# Editing a minibinder against the putative adenylyl cyclase CyaB

The starting design was a 63-residue minibinder with two main helices, and it had no reliably predicted way of sitting on its target, the putative adenylyl cyclase CyaB from Peptoniphilus. Every structure and binding outcome here came from computation, with nothing measured.

Target sequence (possibly a single domain): MEREIEVKLLDINVEEFEDKIKKIGGKFVKEENQTNITINSTAHKIYKKKGYLRIRISESSDGEKKYFTFKENVSDFKARDNIEHTTEITSVDDLINILKCLGYDIYHTGYKNRKKYSYKKFVIDIDTWDKETYPKPYVEIEAPSMEDIYHLVDKLEIPRDHVSTMSIDELRKSLKK

Starting binder: DEPLTPEERRILERAMRAAAERFRRRNNGSDAEAEEFYERNFDSLKTILEAALSLRTGRRRLR

Co-folded model of the target and the binder:
């Protein structure tokens, strides 16, 4: 179980952002290509605001890793405050069969590229989805506190109106309205 | 966190036994390796599912 406090930065220029992060001493960590399978249930509905189940297959210079996560959302006031319950798995097919036996019947797959940077206690991810899932890149900033996040946002001279607390599912829904 | 019902636990146990046997066969493994696979993975999956189900049961639901 792990606590995560983060925001998204929307409508960013990737190259400009990378220049800003490097200028303050941020370090490139790795690039990953992710398959993300979001899971829900007709019979055991998890309310979207409360969290979601996910299988993630991540490919990077560190090899292939497979994770099963429940992300529980505690709050989205000014930042997303999440509790994550994650385990590494050995077989995606076996897990999906288990989940189907338990009544989890709704699956959505998306593909994401992630460039990861670190800066002090910050984790900074530049995310680009397949165009069908989400058409524009965005940045996630994770930190120990909401105050740390907003101090970094100001240090990078990013306008506050580019900051979002929406999940990817909420962002996708906002495009369809 | 809300525990799995007896029926949910039984379904998970059966599915995990089948997965452990597929793991053993794929790796030309022993019965002991299948049991290790089962034990390493069962508690993690149960914990994740119980966390997800507790939000469904309403004690943590938004009003």
């Amino acid at each position: 179980m792990e606590r995560e406090i983060e925001v998204k930065l929307l409508d960013i220029n990737v190259e400009e952002f990378e220049d800003k992060i490097k200028k303050i001493g941020g370090k490139f960590v790795k690039e990953e290509n992710q398959t993300n399978i979001t899971i829900n249930s007709t019979a055991h509905k998890i309310y979207k605001k409360k969290g979601y189940l996910r299988i993630r297959i991540s490919e990077s210079s560190d090899g292939e890793k497979k994770y099963f996560t429940f992300k529980e959302n505690v709050s989205d006031f000014k930042a997303r405050d999440n509790i994550e319950h994650t385990t590494e798995i050995t077989s995606v097919d076996d897990l999906i069969n288990i989940l189907k036996c338990l009544g989890y019947d709704i699956y959505h797959t998306g593909y994401k590229n992630r460039k990861k940077y670190s800066y002090k206690k910050f984790v900074i991810d530049i995310d680009t989805w397949d165009k069908e899932t989400y058409p524009k890149p965005y940045v996630e900033i994770e930190a120990p506190s909401m105050e740390d996040i907003y101090h970094l946002v100001d240090k990078l001279e990013i306008p506050r109106d580019h900051v979002s607390t929406m999940s990817i599912d909420e962002l996708r829904k906002s495009l369809k309205k | 966190d809300e525990p799995l019902t007896p029926e949910e636990r039984r379904i998970l146990e059966r599915a995990m036994r089948a997965a452990a046997e597929r793991f053993r066969r794929r790796n030309n493994g022993s019965d002991a390796e299948a049991e290790e696979f089962y034990e390493r993975n069962f508690d993690s999956l149960k914990t994740i599912l119980e966390a997800a189900l507790s939000l469904r049961t309403g004690r943590r639901r938004l009003r």

Each design made one edit to the current lead, initially the starting design, and was compared with it. Edited positions are always the binder's.

## 1. Methionine in place of Ala51

Ala51, in the second helix, had no assignable contacts. With methionine there, predicted association with the target deteriorated. The binding position remained uncertain, so no contact explained the loss.

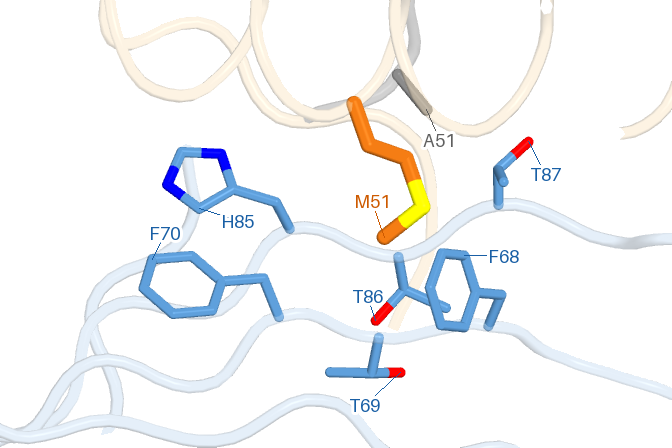
Methionine in place of Ala51 near target Phe68, Phe70 and His85, with the old binder overlaid on the new pose, the old side chain gray, the new one orange and target residues blue. The close-ups each come from a single predicted structure, whose polar contacts are dashed; the text counts only contacts that most of the models share.

## 2. Glycine in place of Leu49

Leu49, also in the second helix, had no known partner. Glycine likely made the binder looser in the prediction, and the placement stayed unresolved. Its flexibility may have destabilized the helix.

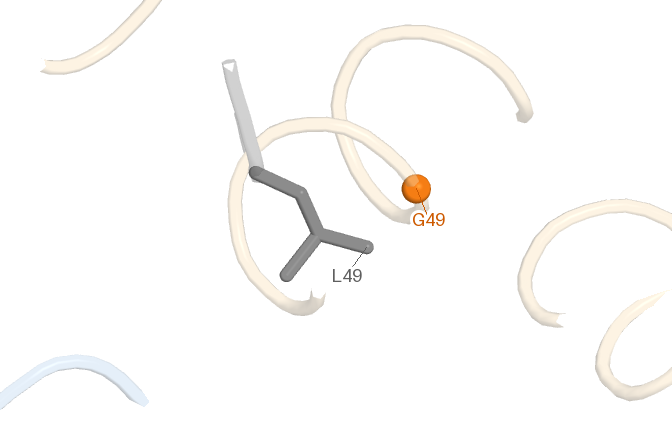
Glycine in place of Leu49, with the old binder overlaid on the new pose and no target residue near enough to draw.

## 3. Aspartate in place of Ala51

This edit put a negative charge at the still unplaced Ala51. What followed for predicted binding was impairment. No dependable pose emerged, though the two substitutions together suggested that a small side chain suited this position.

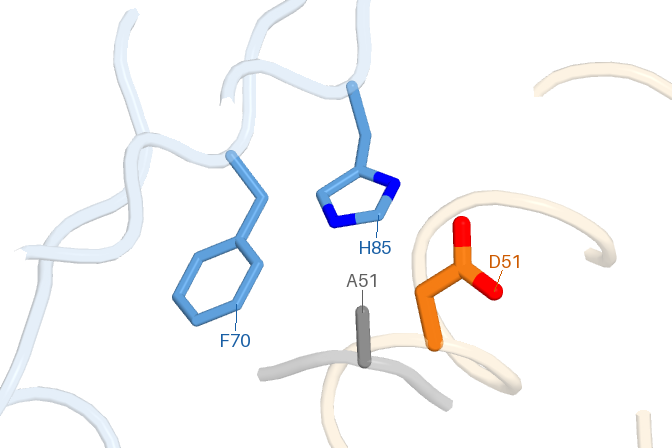
Aspartate in place of Ala51, with target Phe70 and His85.

## 4. Proline in place of Arg22

Arg22 lay in the first helix, with no established contacts. With proline, modelled association seemed to deteriorate, and the binder again found no settled position. Proline lacks a backbone hydrogen-bond donor and may have disrupted the helix.

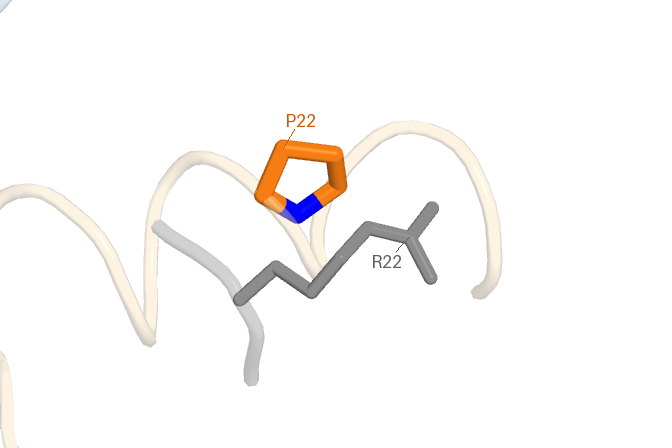
Proline in place of Arg22, with the old binder overlaid on the new pose and no target residue within drawing range.

## 5. Valine in place of Ala19

Ala19, in the first helix, likewise had no identifiable partner. Valine was predicted to make a looser binder. The pose stayed uncertain, leaving the cause unclear.

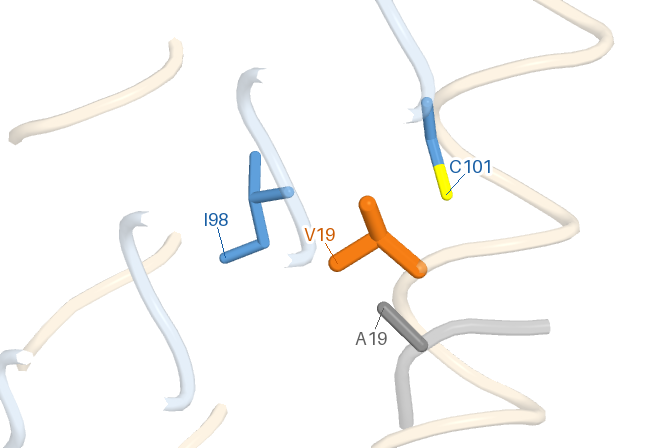
Valine in place of Ala19 near target Ile98 and Cys101, with the old binder overlaid on the new pose.

## 6. Phenylalanine in place of Leu49

An aromatic ring replaced Leu49, whose contacts were still unknown. The computed effect on binding was impairment. There was no trustworthy interface from which to read a reason.

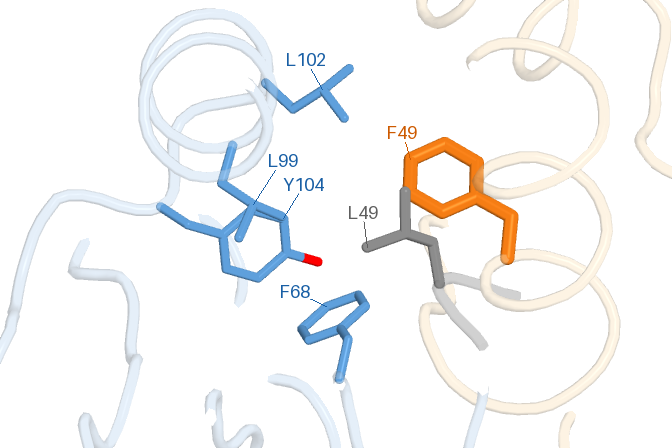
Phenylalanine in place of Leu49, with target Phe68, Leu99, Leu102 and Tyr104.

## 7. Glutamine in place of Leu62

Leu62 sat in the C-terminal tail, without defined contacts. With glutamine, predicted association seemed to hold. The binder was still unplaced, and the starting design remained the current lead.

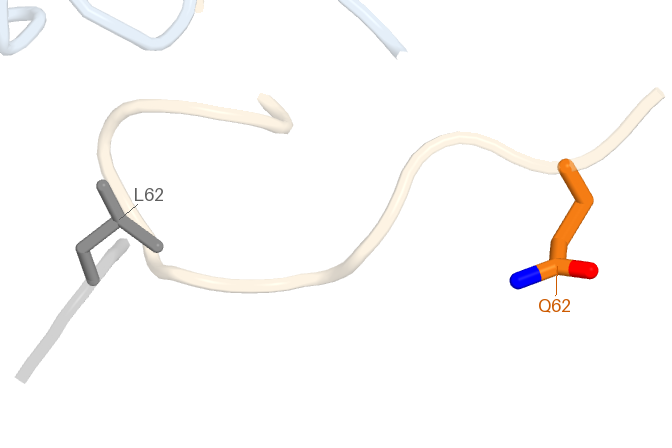
Glutamine in place of Leu62, with the old binder overlaid on the new pose and no target residue close enough to show.

## 8. Tyrosine in place of Ala19

Ala19, with no known contacts, was exchanged for tyrosine. This was predicted to make a much tighter binder, and the design became the current lead.

The binder now had a defined pose. Tyr19 hydrogen-bonded to target Thr90, including its backbone, and rested against target Asp94 and Ile98. A long ring tipped with a hydroxyl probably suited this partly greasy, partly polar patch, providing an anchor that alanine and valine could not.

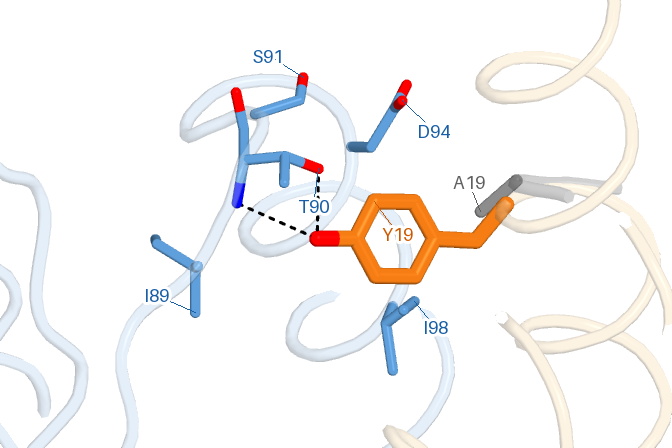
Tyrosine in place of Ala19, with target Thr90, Asp94 and Ile98.

## 9. Tyrosine in place of Gly58

Gly58, in the loop after the second helix, made no persistent contact with the target. Tyrosine there brought a large impairment of predicted binding, and the defined pose was lost. The loop may have needed glycine's backbone freedom or lacked room for a ring.

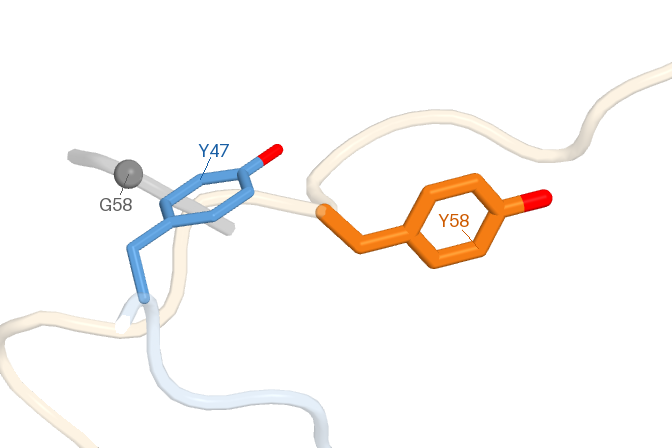
Tyrosine in place of Gly58 near target Tyr47, with the variant overlaid on the earlier design's pose.

## 10. Isoleucine in place of Leu45

Leu45, in the second helix, leaned against target Phe68. With isoleucine, modelled association improved, and the edit joined Tyr19 in the current lead. Ile45 touched the same ring, so the contacts did not explain the gain, though branching nearer the backbone may have fitted better.

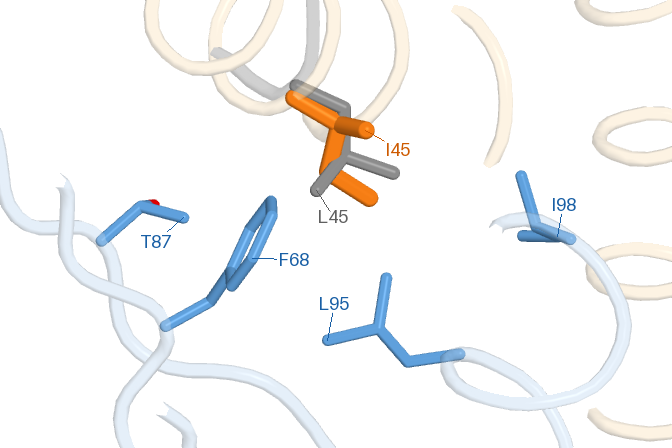
Isoleucine in place of Leu45, with target Phe68, Thr87, Leu95 and Ile98.

## 11. Tyrosine in place of Ala52

Ala52, in the second helix, nestled against target Leu53 and Phe70. Tyrosine was predicted to make the binder far looser.

The new side chain kept both partners, reached the target's Tyr52 and Tyr104, and hydrogen-bonded to target Asn40. However, binder Ala51 lost target His85, and binder Arg56 lost its hydrogen bond and packing with target His44. The bulky ring probably displaced this end of the helix, costing more than it added.

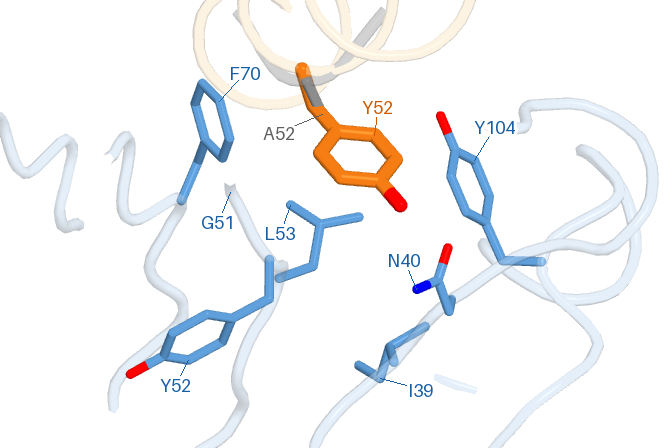
Tyrosine in place of Ala52, with target Asn40, Tyr52, Leu53, Phe70 and Tyr104.

## 12. Leucine in place of Ala52

Leucine offered a purely aliphatic alternative to Ala52 against target Leu53 and Phe70. What followed was a large impairment of computed binding. No reliable pose remained, suggesting that even a hydrophobic side chain could be too big here.

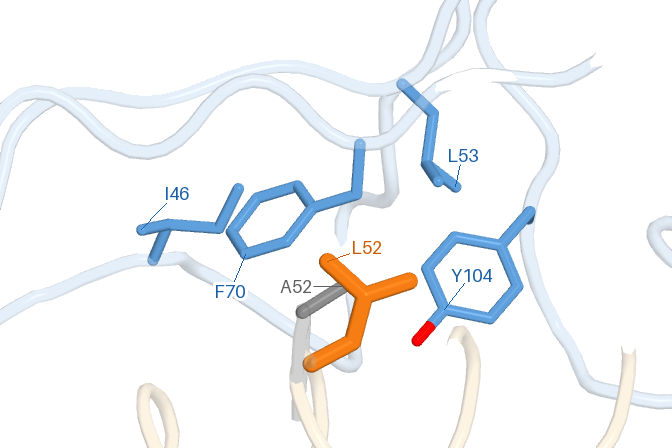
Leucine in place of Ala52, with target Ile46, Leu53, Phe70 and Tyr104.

## 13. Lysine in place of Tyr19

Tyr19 hydrogen-bonded to target Thr90 and lay against target Asp94 and Ile98. With lysine, predicted association deteriorated sharply, and the placement became uncertain. Although lysine could in principle pair with the aspartate, its flexible chain apparently could not replace the ring and hydroxyl.

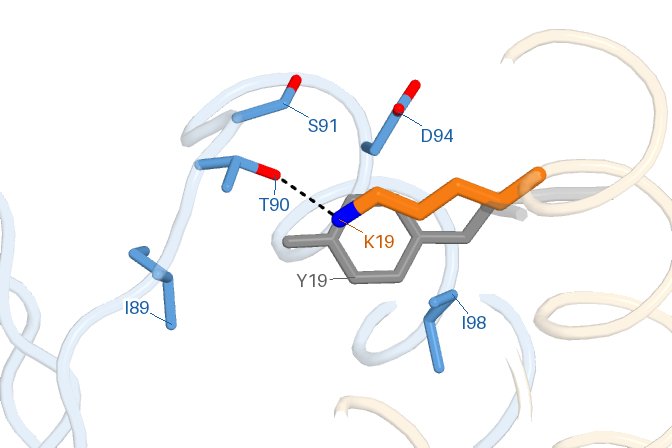
Lysine in place of Tyr19, with target Thr90, Asp94 and Ile98.

## 14. Valine in place of Ile45

Ile45, which contacted target Phe68, was shortened to valine. The binder was predicted to be neither tighter nor looser, and the current lead kept isoleucine. Val45 only grazed target Phe68 and Leu95, so the branched shape it shared with isoleucine may have mattered more than reach.

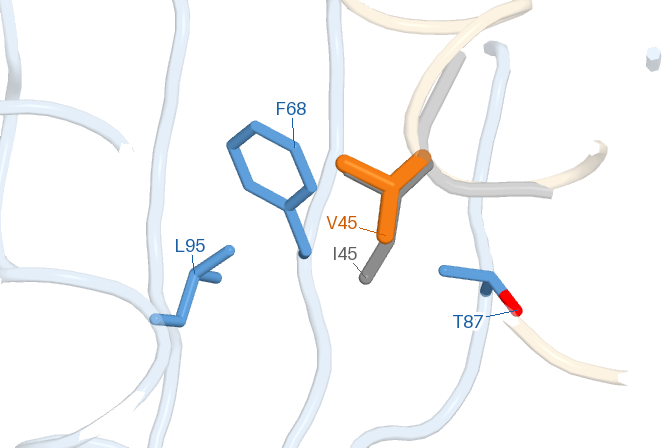
Valine in place of Ile45, with target Phe68, Thr87 and Leu95.

## 15. Phenylalanine in place of Leu49

This edit recurred in the current lead, where Leu49 fitted against target Phe68 and Tyr104. The expected effect on binding was a large impairment. The binder lost its defined position, perhaps because the rigid ring crowded a space that leucine fitted.

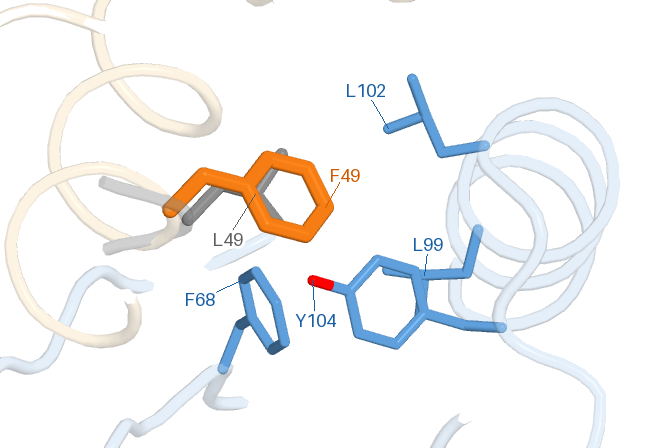
Phenylalanine in place of Leu49, with target Phe68, Leu99, Leu102 and Tyr104.

## 16. Asparagine in place of Arg22

Arg22 lay against target Asp94 and formed a salt bridge with it. With asparagine, predicted association improved, and this design became the current lead.

Asn22 kept the packing and hydrogen-bonded to the aspartate, while binder Phe37 gained a contact with target Thr90. The shorter side chain may have let the binder settle closer while still offering a polar partner.

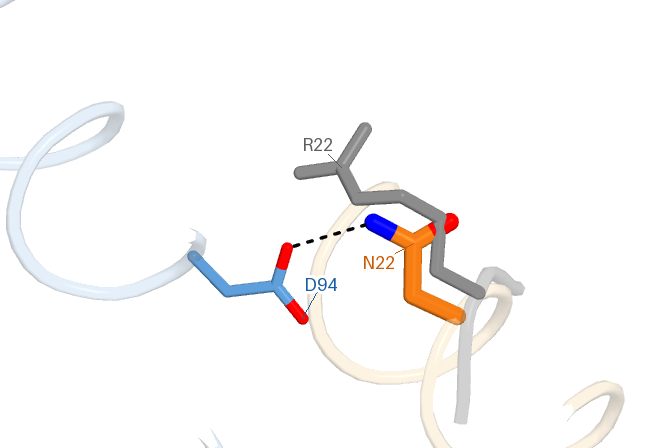
Asparagine in place of Arg22, with target Asp94.

## 17. Glycine in place of Ser44

Ser44, in the second helix, touched and hydrogen-bonded to target Thr87. Glycine likely made a much looser binder, according to the prediction.

Gly44 merely brushed the threonine. Binder Phe23 also lost target Thr90, and binder Thr57 lost its hydrogen bonds to the backbone of target Lys45. Removing the hydroxyl and making the helix more flexible may have unsettled the wider interface.

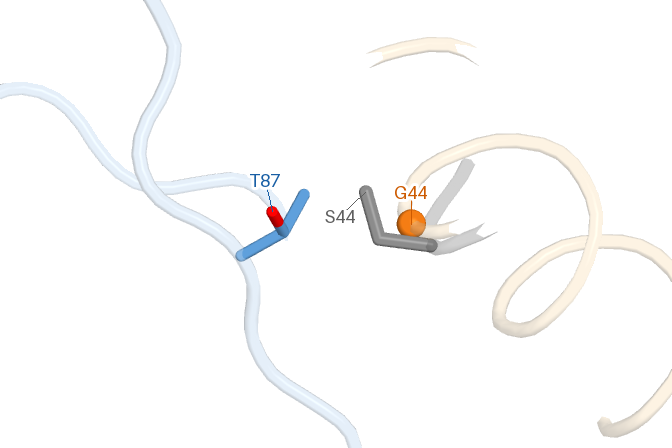
Glycine in place of Ser44, with target Thr87.

## 18. Leucine in place of Ala52

Leucine again replaced Ala52, which still sat against target Leu53 and Phe70, now with Asn22 in the binder. Predicted binding was greatly impaired. The pose again became unreliable, consistent with too little room at this position.

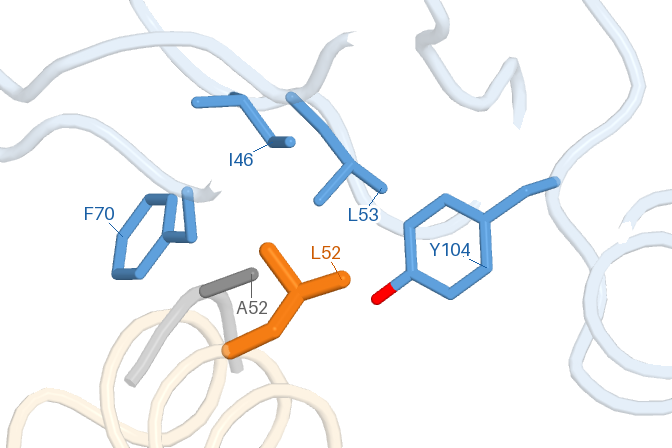
Leucine in place of Ala52, with target Ile46, Leu53, Phe70 and Tyr104.

## The best design and what the target favors

Design 16 was the best overall, carrying Tyr19, Asn22 and Ile45. It had a confidently modelled interface and was predicted to bind far better than the start.

Final binder: DEPLTPEERRILERAMRAYAENFRRRNNGSDAEAEEFYERNFDSIKTILEAALSLRTGRRRLR

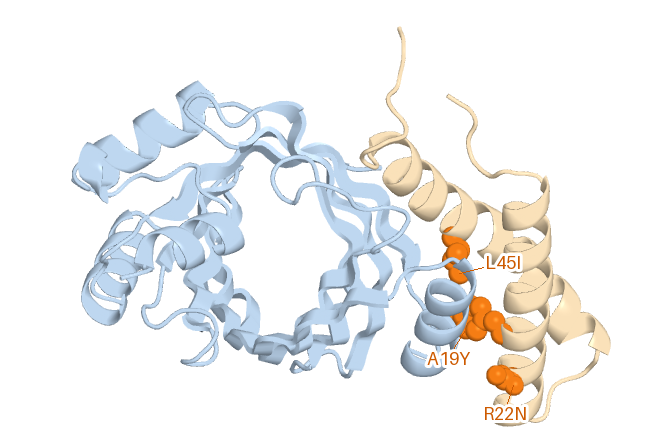
The whole final complex, with the target pale blue, the binder pale orange and side chains that differ from the start as orange spheres.

On the first helix, the predictions favored an aromatic anchor with a hydroxyl at position 19, reaching the backbone of target Thr90 and resting on target Asp94 and Ile98. They also preferred short, polar asparagine at 22, beside Asp94, which retained a salt bridge with binder Arg26. Several positions contributed without being varied. Binder Glu8, Ile11, Leu12 and Ala15 covered the target helix bearing Ile98, Cys101 and Leu102, while binder Phe23 and, from the second helix, Phe37 met target Thr90.

Along the second helix, the predictions favored a close fit to the target's strands. That meant serine at 44 for target Thr87, isoleucine or valine at 45, leucine at 49, and alanine at 51 and 52 against target Phe70. Binder Ile48, never edited, spanned target Phe68, Phe70 and His85 through Thr87, and binder Leu55 lay on target Phe70 and Glu72. Binder Leu53, Arg56 and Thr57 held the target loop from His44 to Tyr47, partly through backbone hydrogen bonds.

The predictions argued against extra bulk at 49, 52 and 58, glycine at 44 or 49, proline at 22, and valine or lysine at 19. Methionine and aspartate at 51 were also disfavored, though tried only before the binder had a defined pose.